# Fitting a nanobody to a cyanobacterial UPF0033 protein

An isoleucine sat on one strand of the target, an oily side chain with acidic glutamates for neighbours. It belonged to a UPF0033 domain-containing protein from Cyanobacteriota, and our binder was a 126-residue nanobody.

The target: MSDSPLSEHNYNNNQPFIADAHLDLRGTPCPINFVRTKLKLEQMPPNSLLEVWLDPGEPVEQVPDSLVMEGYQLESIEERQEFFSLLIRRPTSLSIMER

The starting nanobody: QVQLVESGGGLVQAGGSLRLSCAASGRTSRIILMGWYRQAPGKQRELVAAILFKTITDYGDFVKGRFTISRGNAKNTVYLQMNSLSVEDTAVYYCAAAGHFYPGPGGRFGTPFDYWGQGTQVTVSS

Co-folded model of the target and the binder:
Amino acid sequence: MSDSPLSEHNYNNNQPFIADAHLDLRGTPCPINFVRTKLKLEQMPPNSLLEVWLDPGEPVEQVPDSLVMEGYQLESIEERQEFFSLLIRRPTSLSIMER
Amino acid sequence: QVQLVESGGGLVQAGGSLRLSCAASGRTSRIILMGWYRQAPGKQRELVAAILFKTITDYGDFVKGRFTISRGNAKNTVYLQMNSLSVEDTAVYYCAAAGHFYPGPGGRFGTPFDYWGQGTQVTVSS
């Protein structure tokens, strides 16, 4: 943990999240960034938490919306200097159902 | 460094409609969440509606489908279409914005908002 996430979370409900994995998708266009996020989540145990870095604009506007529509759990979106950090959780039910 | 300016408030008869607008200026490229709160005299401020980007929304229970929040083509503007107004909707309506998002329990938006407008008065007469 290179930066202190506690200072940001003390501001916002005092609910710190520690991601189980990280995926840097800056520079990756839609829909490839969405597909890569889903594939990564499918490789992780149910209820796992993934941190994804997304560019402003279309990536941060579309990837979270698409993930929520497919049943993933959006835990946070936080701004950083020139990108957004998304925390997304794989729900337990997706491990046995896929359409 | 974000300023929010509400417009569209006023006096309307019960059963009528109003459309509120809120324009954000300043460092707006980092705003991802916008919303509306209201406060009637002697009451606590309460969520009316909030929108994350363009599609993910939350509404106060009292709205019951009468109000719709939407984002303009420029993402720095938010609208609240209020239909079927009643005297209980009389309040000051505040625009709010944030550069972060946290869901609350029960599917509610739990995000504290960082920026607030001055408010616009909505008065519903019987």
């Amino acid at each position: 943990m290179s930066d202190s996430p506690l200072s940001e979370h003390n501001y916002n409900n005092n609910q710190p999240f520690i991601a189980d994995a990280h995926l840097d998708l800056r520079g990756t266009p839609c829909p490839i960034n969405f597909v890569r996020t889903k594939l990564k989540l499918e490789q992780m145990p149910p209820n796992s938490l993934l941190e994804v870095w997304l560019d402003p604009g279309e990536p941060v506007e579309q990837v979270p919306d698409s993930l929520v529509m497919e049943g993933y759990q959006l835990e946070s979106i936080e701004e950083r200097q020139e990108f957004f950090s998304l925390l997304i959780r794989r729900p337990t039910s997706l491990s046995i159902m896929e359409r | 460094q974000v300023q929010l300016v509400e417009s569209g408030g006023g006096l309307v008869q019960a059963g009528g409609s109003l459309r509120l607008s809120c324009a954000a200026s300043g460092r707006t490229s980092r705003i991802i969440l916008m919303g509306w709160y209201r406060q009637a005299p002697g009451k606590q401020r309460e969520l009316v509606a909030a929108i994350l980007f363009k599609t993910i929304t939350d509404y106060g229970d009292f709205v019951k489908g009468r109000f719709t929040i939407s984002r303009g083509n420029a993402k720095n503007t938010v609208y609240l279409q209020m239909n079927s107004l009643s005297v209980e909707d009389t309040a000051v309506y505040y625009c709010a914005a944030a550069g972060h998002f946290y869901p609350g329990p029960g599917g509610r938006f739990g995000t504290p908002f960082d920026y607030w407008g001055q408010g616009t008065q909505v008065t519903v007469s019987s």

Every structure here was modelled, and every verdict on binding was computed rather than measured. Numbering ran sequentially along each chain, following no antibody scheme.

That isoleucine was Ile77. At the start, the binder's Ile32 in CDR1 and Phe53 in CDR2 lay against it, while Phe101 in CDR3 paired with it backbone to backbone. Around it, the target offered Glu75, Glu78 and Glu79 on the strand, and Glu61 and Asp65 on a helix. Each mutant of the binder was compared with its parent, the best design up to that point.

## 1. R30Y and Y102M

Together, R30Y and Y102M left predicted binding about level, so the parent stayed. Tyr30 traded the arginine's hydrogen bonds to the target's Arg80 and Gln81 backbone for packing against Pro56 and Phe84. Met102 lost the tyrosine's hydrogen bond to target Glu78. The new packing may have offset the losses.

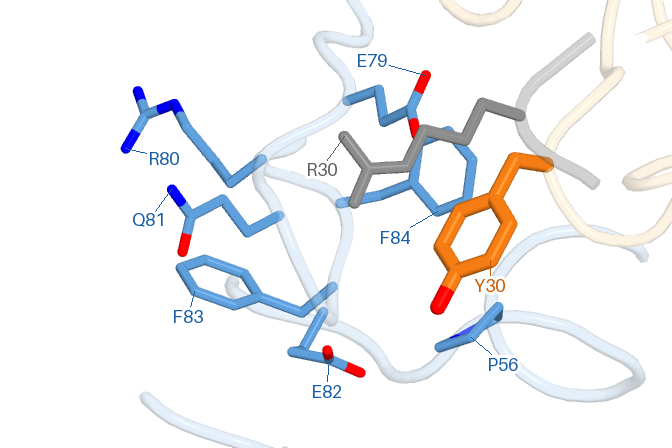
R30Y near target Pro56, Glu79 and Phe84, with the old side chain gray, the new one orange and target residues blue. The close-ups each come from a single predicted structure, whose polar contacts are dashed; a bond that most other predictions lack is treated as absent in the text.

## 2. F53G and Y102R

The mutant with F53G and Y102R came out ahead in the prediction and became the parent. Gly53 gave up the ring's contacts with target Val60, Glu61 and Ile77, the pose shifted, and the binder's Ile32 reached Val60. Arg102 replaced a hydrogen bond to target Glu78 with a salt bridge. A positive charge plausibly suited this acidic strand, though the pair shared the credit.

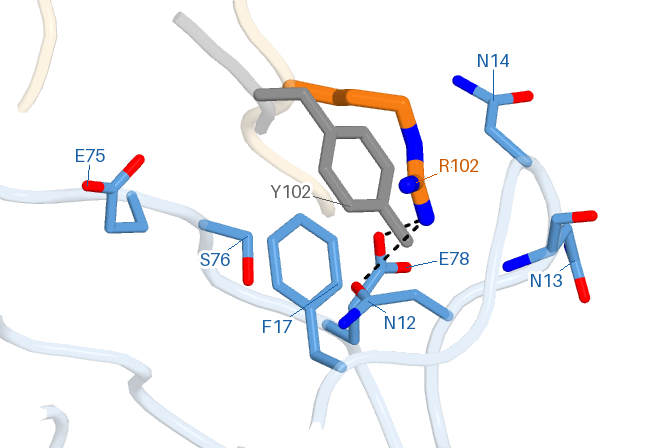
Y102R beside target Asn12, Ser76 and Glu78.

## 3. K54R and H100N

K54R with H100N was predicted to improve binding, and both were carried forward. Arg54 kept the lysine's backbone hydrogen bond to target Asp65. Where His100 had only grazed the strand, Asn100 hydrogen-bonded to the backbone of target Glu79. That bond offered a possible explanation, but neither change was tested alone.

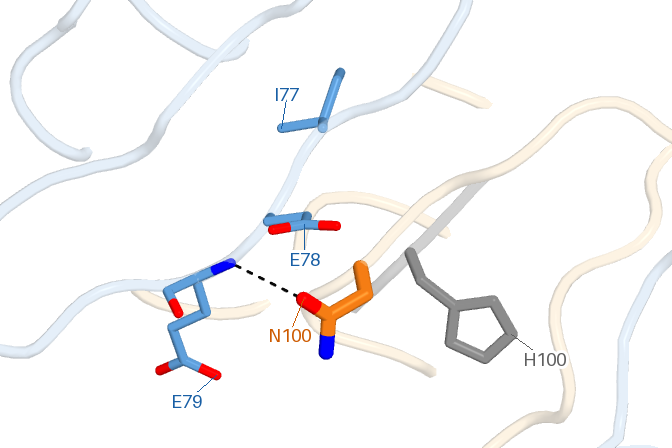
H100N alongside target Ile77, Glu78 and Glu79.

## 4. G53L and R54S

Next came G53L with R54S, which finished far behind in the prediction. Leu53 pressed against target Glu61, Pro64 and Asp65, where glycine had made little contact. Ser54 lost the backbone hydrogen bond to Asp65, and the binder's Phe101 stopped packing against target Ile77. Bulk beside the helix may have disturbed the fit along the strand.

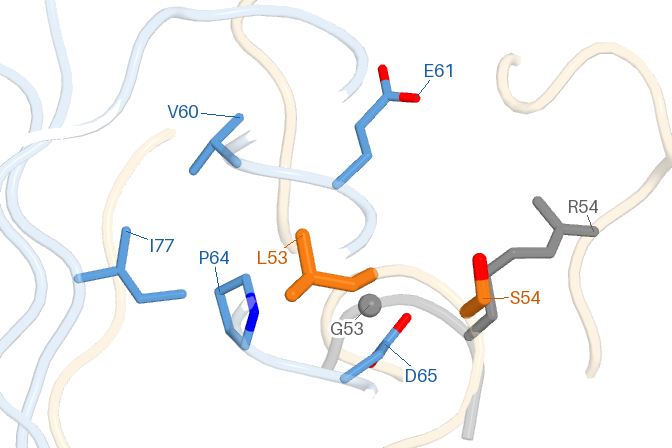
G53L and R54S facing target Glu61, Pro64 and Asp65.

## 5. R30K and F101Q

Combining R30K and F101Q was predicted to impair binding severely. The mutant could not be placed reliably, leaving its contacts unknown. In the parent, Arg30 had held target Glu79 and the backbone of Arg80 and Gln81, while Phe101 had covered target Leu74 and Ile77. Lysine lacked arginine's broad hydrogen-bonding head, and glutamine lacked the oily ring; either could have mattered.

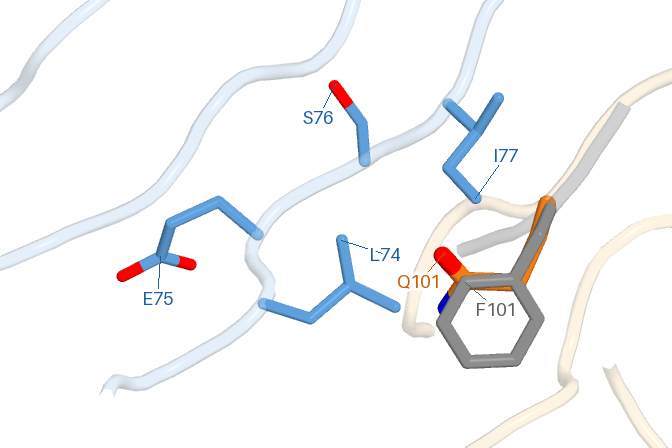
F101Q by target Leu74 through Ile77.

## 6. L52K

On its own, L52K came out behind in the prediction. Leu52 had rested on target Ile77. Lysine kept that contact and added, on the target's helix, a salt bridge with Asp65, packing against Pro64 and hydrogen bonds to the Val60 and Glu61 backbone. These gains did not explain the result; perhaps partly burying a charge cost more than they returned.

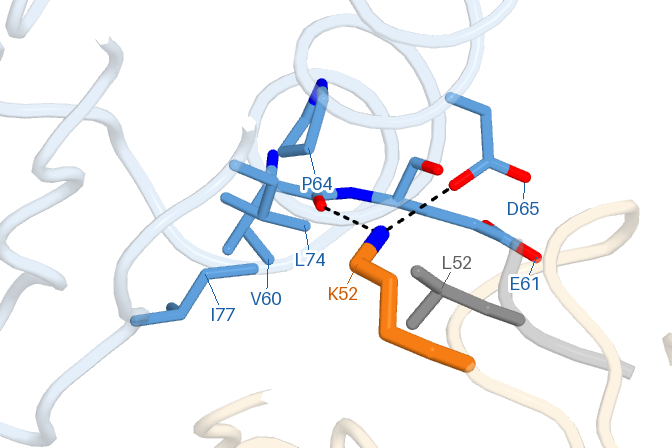
L52K among target Val60, Glu61, Asp65 and Ile77.

## 7. G99K

G99K made no real difference to predicted binding and was not kept. Glycine had hardly reached the target, whereas Lys99 formed a salt bridge with its Glu79 in a shifted pose. The binder's Arg30 already paired with that glutamate, so another positive charge may have had little to add.

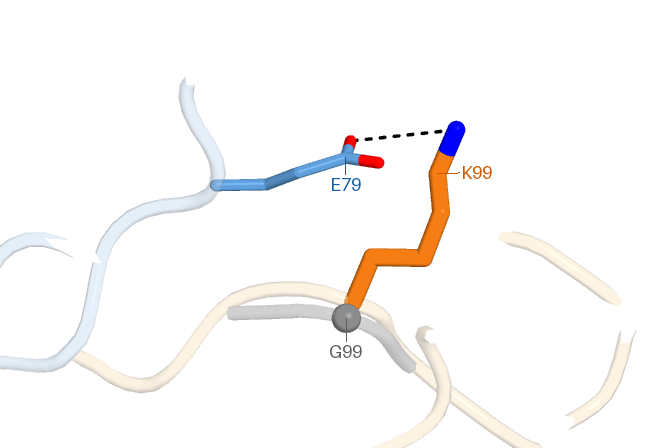
G99K next to target Glu79.

## 8. L52W and R54N

With L52W and R54N, the prediction fell far behind the parent. No trustworthy pose emerged to show what became of Leu52's contact with target Ile77 or Arg54's backbone bond to target Asp65. Tryptophan may have been too large, but its effect could not be separated from the asparagine's.

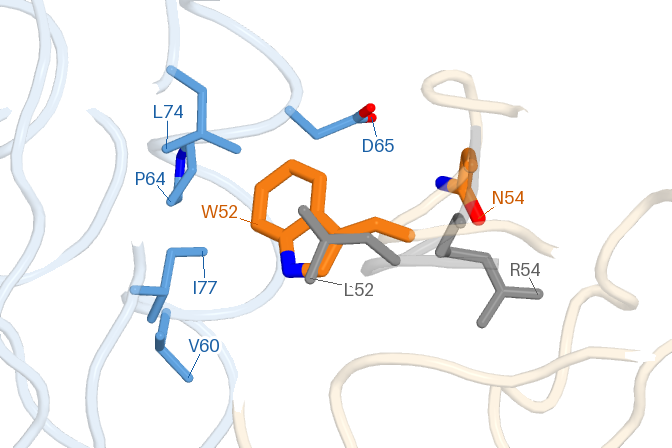
L52W and R54N near target Pro64, Asp65 and Ile77.

## 9. G53L and R102Y

G53L, now paired with R102Y, was predicted to impair binding. Leu53 leaned on target Pro64 and Asp65, and Tyr102 made a hydrogen bond to target Glu78 in place of the salt bridge. As in mutant 4, the binder's Phe101 lost its packing on target Ile77, casting suspicion on the shared leucine without isolating it.

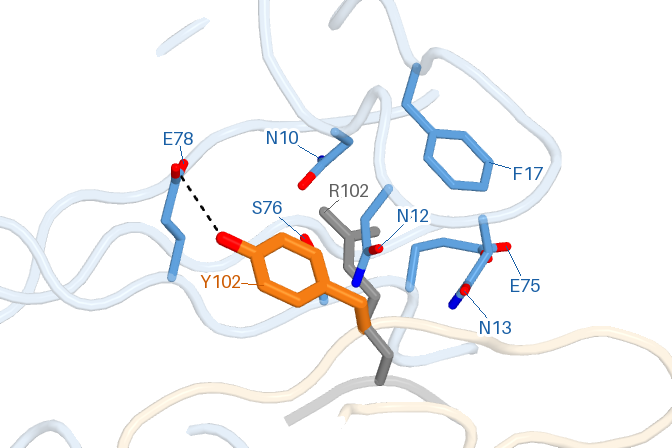
R102Y beside target Asn13, Ser76 and Glu78.

## 10. R30S and N100K

The prediction for R30S with N100K was roughly a tie, and the parent stood. Ser30 lost the salt bridge to target Glu79 and the neighbouring backbone bonds, while Lys100 lost the bond to Glu79's backbone. However, the binder's Arg27 picked up a salt bridge with Glu79, possibly compensating.

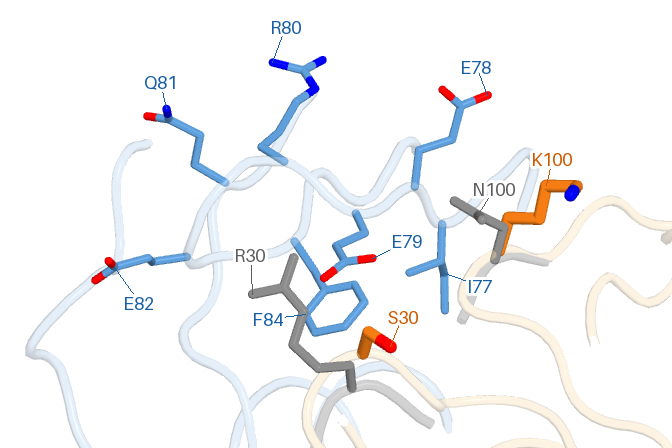
R30S and N100K around target Glu78, Glu79, Arg80 and Gln81.

## 11. R102E

Reversing a charge with R102E was predicted to impair binding sharply. Arg102 had lain against target Asn13 and Ser76 and paired with Glu78; glutamate merely brushed Glu75 and Ser76. The salt bridge from the binder's framework Lys75 to target Glu61 also disappeared. Repulsion from the acidic strand was a likely cause.

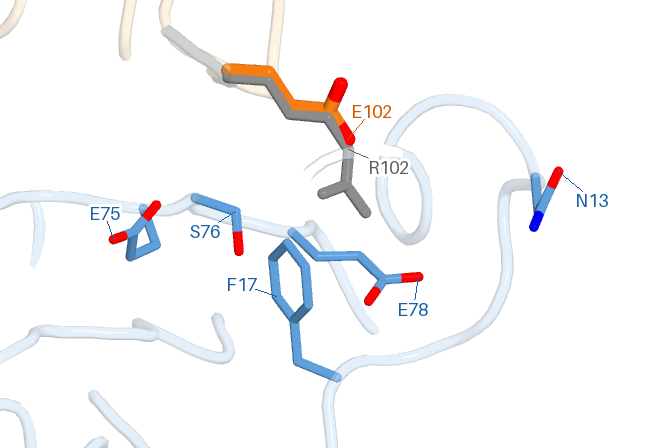
R102E near target Glu75, Ser76 and Glu78.

## 12. T55W

The T55W mutant came out behind in the prediction. Thr55 had hydrogen-bonded to target Asp65 through both backbone and side chain. Tryptophan lay against target Asp65 and Met69 without those bonds, suggesting that extra surface was a poor substitute for a polar partner to the aspartate.

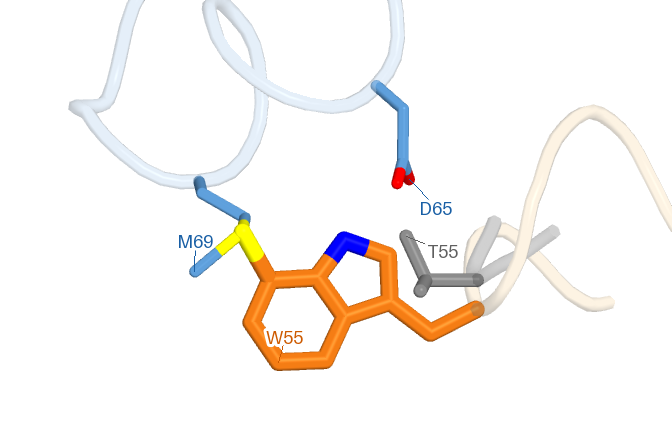
T55W with target Asp65 and Met69.

## 13. R54Y and P112W

R54Y plus P112W was predicted to impair binding. Tyr54 preserved the backbone bond to target Asp65. Trp112 settled against target Pro5 and Leu6, where proline had scarcely reached, and the pose shifted. The contacts gave no clear reason, although the shift or the lost charge might have contributed.

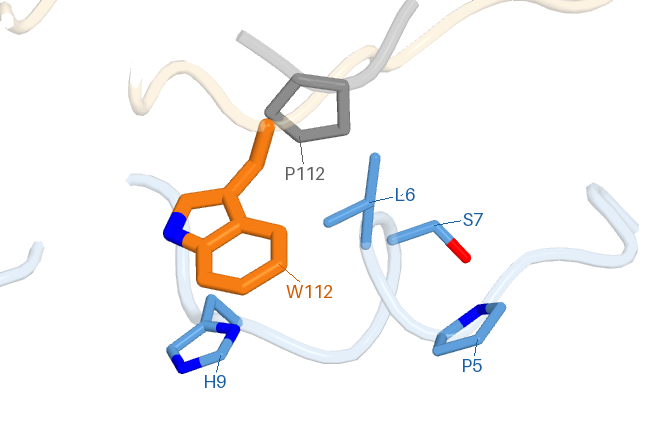
P112W near target Pro5 and Leu6.

## 14. R102M

R102M alone put the mutant behind in the prediction. Methionine only skimmed target Glu75 and Ser76, the salt bridge to Glu78 was gone, and the binder's Lys75 again parted from target Glu61. Position 102 thus showed an order consistent with electrostatics: positive ahead of neutral, and neutral ahead of negative.

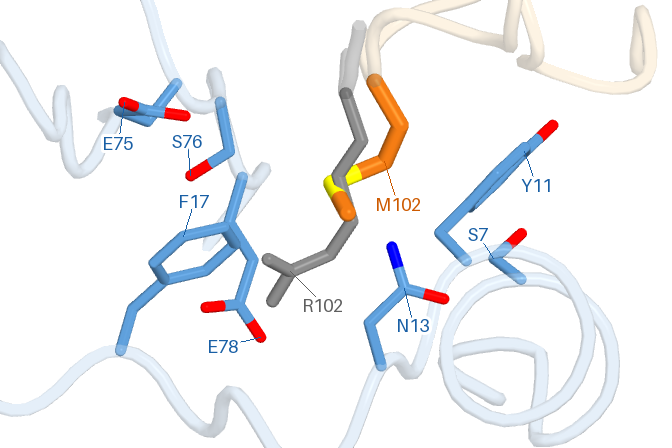
R102M beside target Glu75, Ser76 and Glu78.

## 15. F101R and R102F

F101R and R102F swapped neighbouring side chains, and the mutant came out far behind in the prediction. Its placement was too uncertain to read contacts from. The parent had set a ring against target Leu74 and Ile77 and a positive charge against Glu78, so the swap probably mismatched both spots.

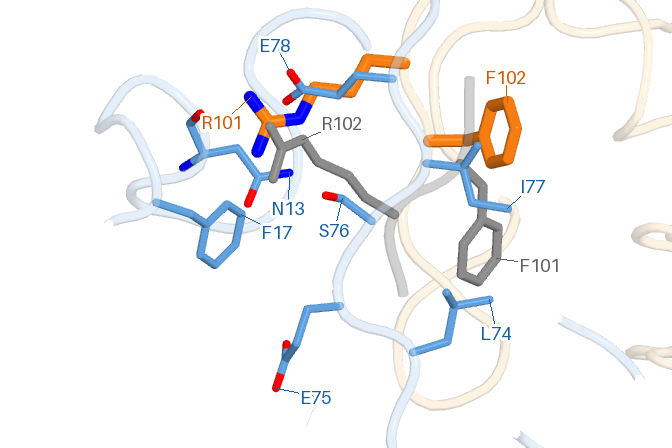
F101R and R102F laid onto the parent's pose, with target Leu74, Ile77 and Glu78.

## 16. S29M and N100I

For S29M with N100I, the prediction was a large loss of binding, with no dependable pose. Ser29 had lightly touched target Pro56, Gly57 and Phe84, and Asn100 had bonded to target Glu79's backbone. Mutant 10 had tolerated losing that bond, so crowding by methionine or branched isoleucine was another possibility.

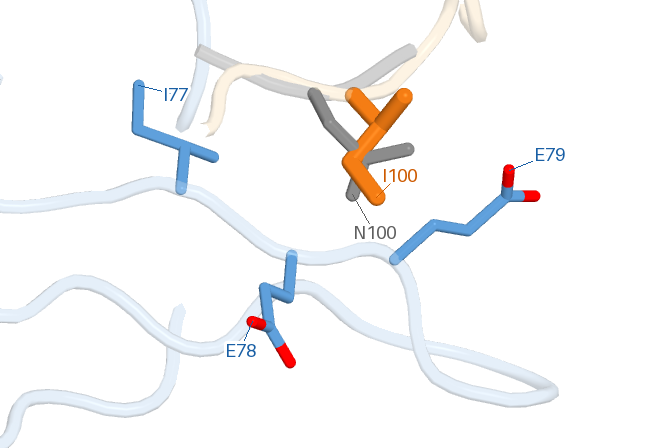
N100I alongside target Ile77, Glu78 and Glu79.

## 17. P103L

P103L was predicted to improve binding, and this mutant became the parent. Proline had simply rested on target Glu75. Leucine also reached target Gln73 and formed a backbone-to-backbone hydrogen bond with Glu75. Unlike proline, it had an amide hydrogen to donate, which probably extended the strand pairing. Elsewhere, the binder's Arg30, Ile56 and Phe101 gained packing on target Phe84, Pro64 and Ser76, respectively.

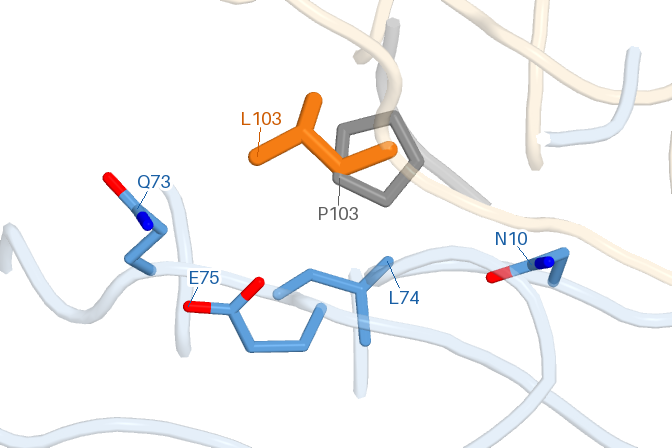
P103L by target Gln73, Leu74 and Glu75.

## 18. R54F and G99F

R54F and G99F came out about even in the prediction, and neither was retained. Phe54 maintained the backbone bond to target Asp65, while Phe99 lay against target Glu79, which glycine had only grazed. Both positions apparently had room for a ring, with no net benefit.

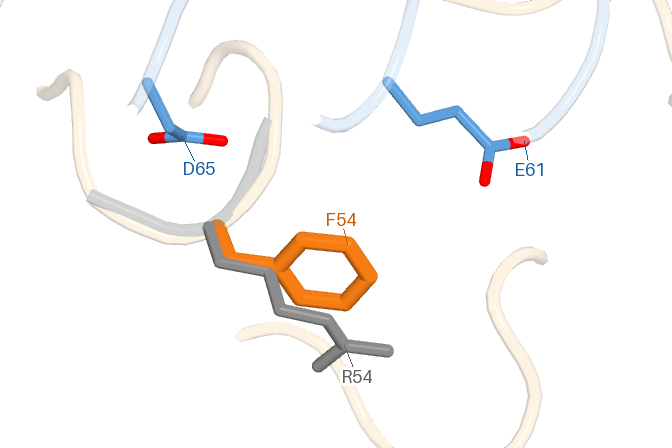
R54F near target Glu61 and Asp65.

## 19. T55N and F101L

The pair T55N and F101L was predicted to impair binding. Asn55 retained the hydrogen bonds to target Asp65 and added contact with Met69. Leu101 kept the backbone pairing with target Ile77 but lost the ring's packing on Leu74, Ser76 and Ile77. That loss seemed the likelier cause, though it was not isolated.

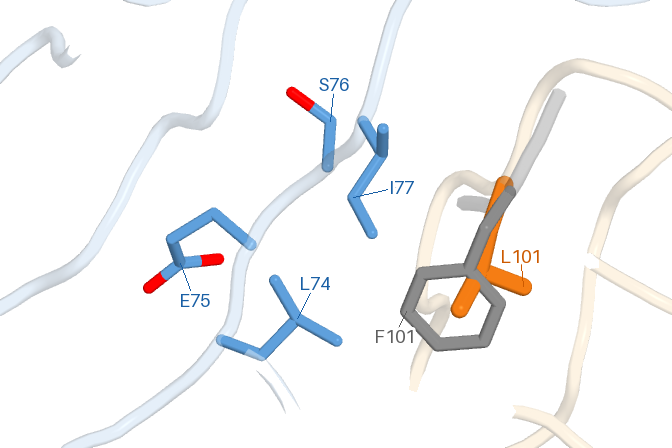
F101L beside target Leu74, Ser76 and Ile77.

## What the target wanted

The best design was mutant 17, carrying F53G, K54R, H100N, Y102R and P103L. It came out far ahead of the start in the prediction, with a confidently modelled interface.

Its sequence: QVQLVESGGGLVQAGGSLRLSCAASGRTSRIILMGWYRQAPGKQRELVAAILGRTITDYGDFVKGRFTISRGNAKNTVYLQMNSLSVEDTAVYYCAAAGNFRLGPGGRFGTPFDYWGQGTQVTVSS

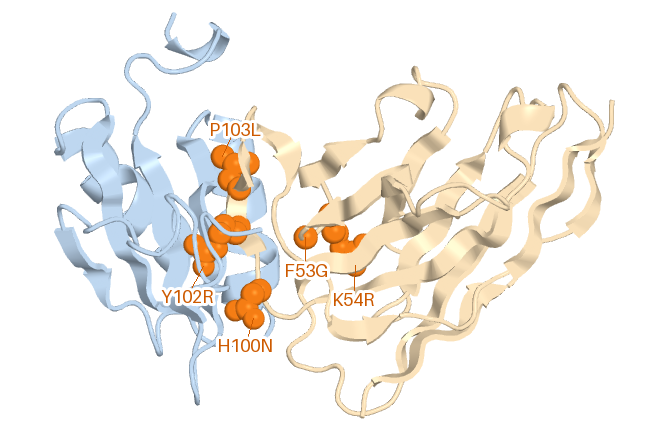
The final complex, with the target pale blue, the binder pale orange and side chains that differ from the start as orange spheres.

The predictions favored a binder that covered target Ile77 with hydrophobic side chains, here Ile32, Leu52 and Phe101. They also favored backbone pairing along the target's strand, from the binder's Phe101 to Ile77 and from Leu103, in place of proline, to Glu75.

Polar partners surrounded that core. The binder's Arg30 and Asn100 engaged target Glu79, although one joint replacement was tolerated. Arginine was preferred at binder position 102, near the acidic strand, even though its salt bridge was not among the final model's main contacts. At the helix, the favored binder had tiny Gly53, a backbone bond from position 54 to target Asp65, small polar Thr55 on the same aspartate, and Ile56 against target Pro64 and Val68.

In the binder, the predictions argued against an acid at 102, lysine at 52 and tryptophan at 55. Less directly, from paired changes, they argued against adding bulk at 52 or 53 and against losing the ring at 101. Extra contacts alone were no guarantee of better predicted binding.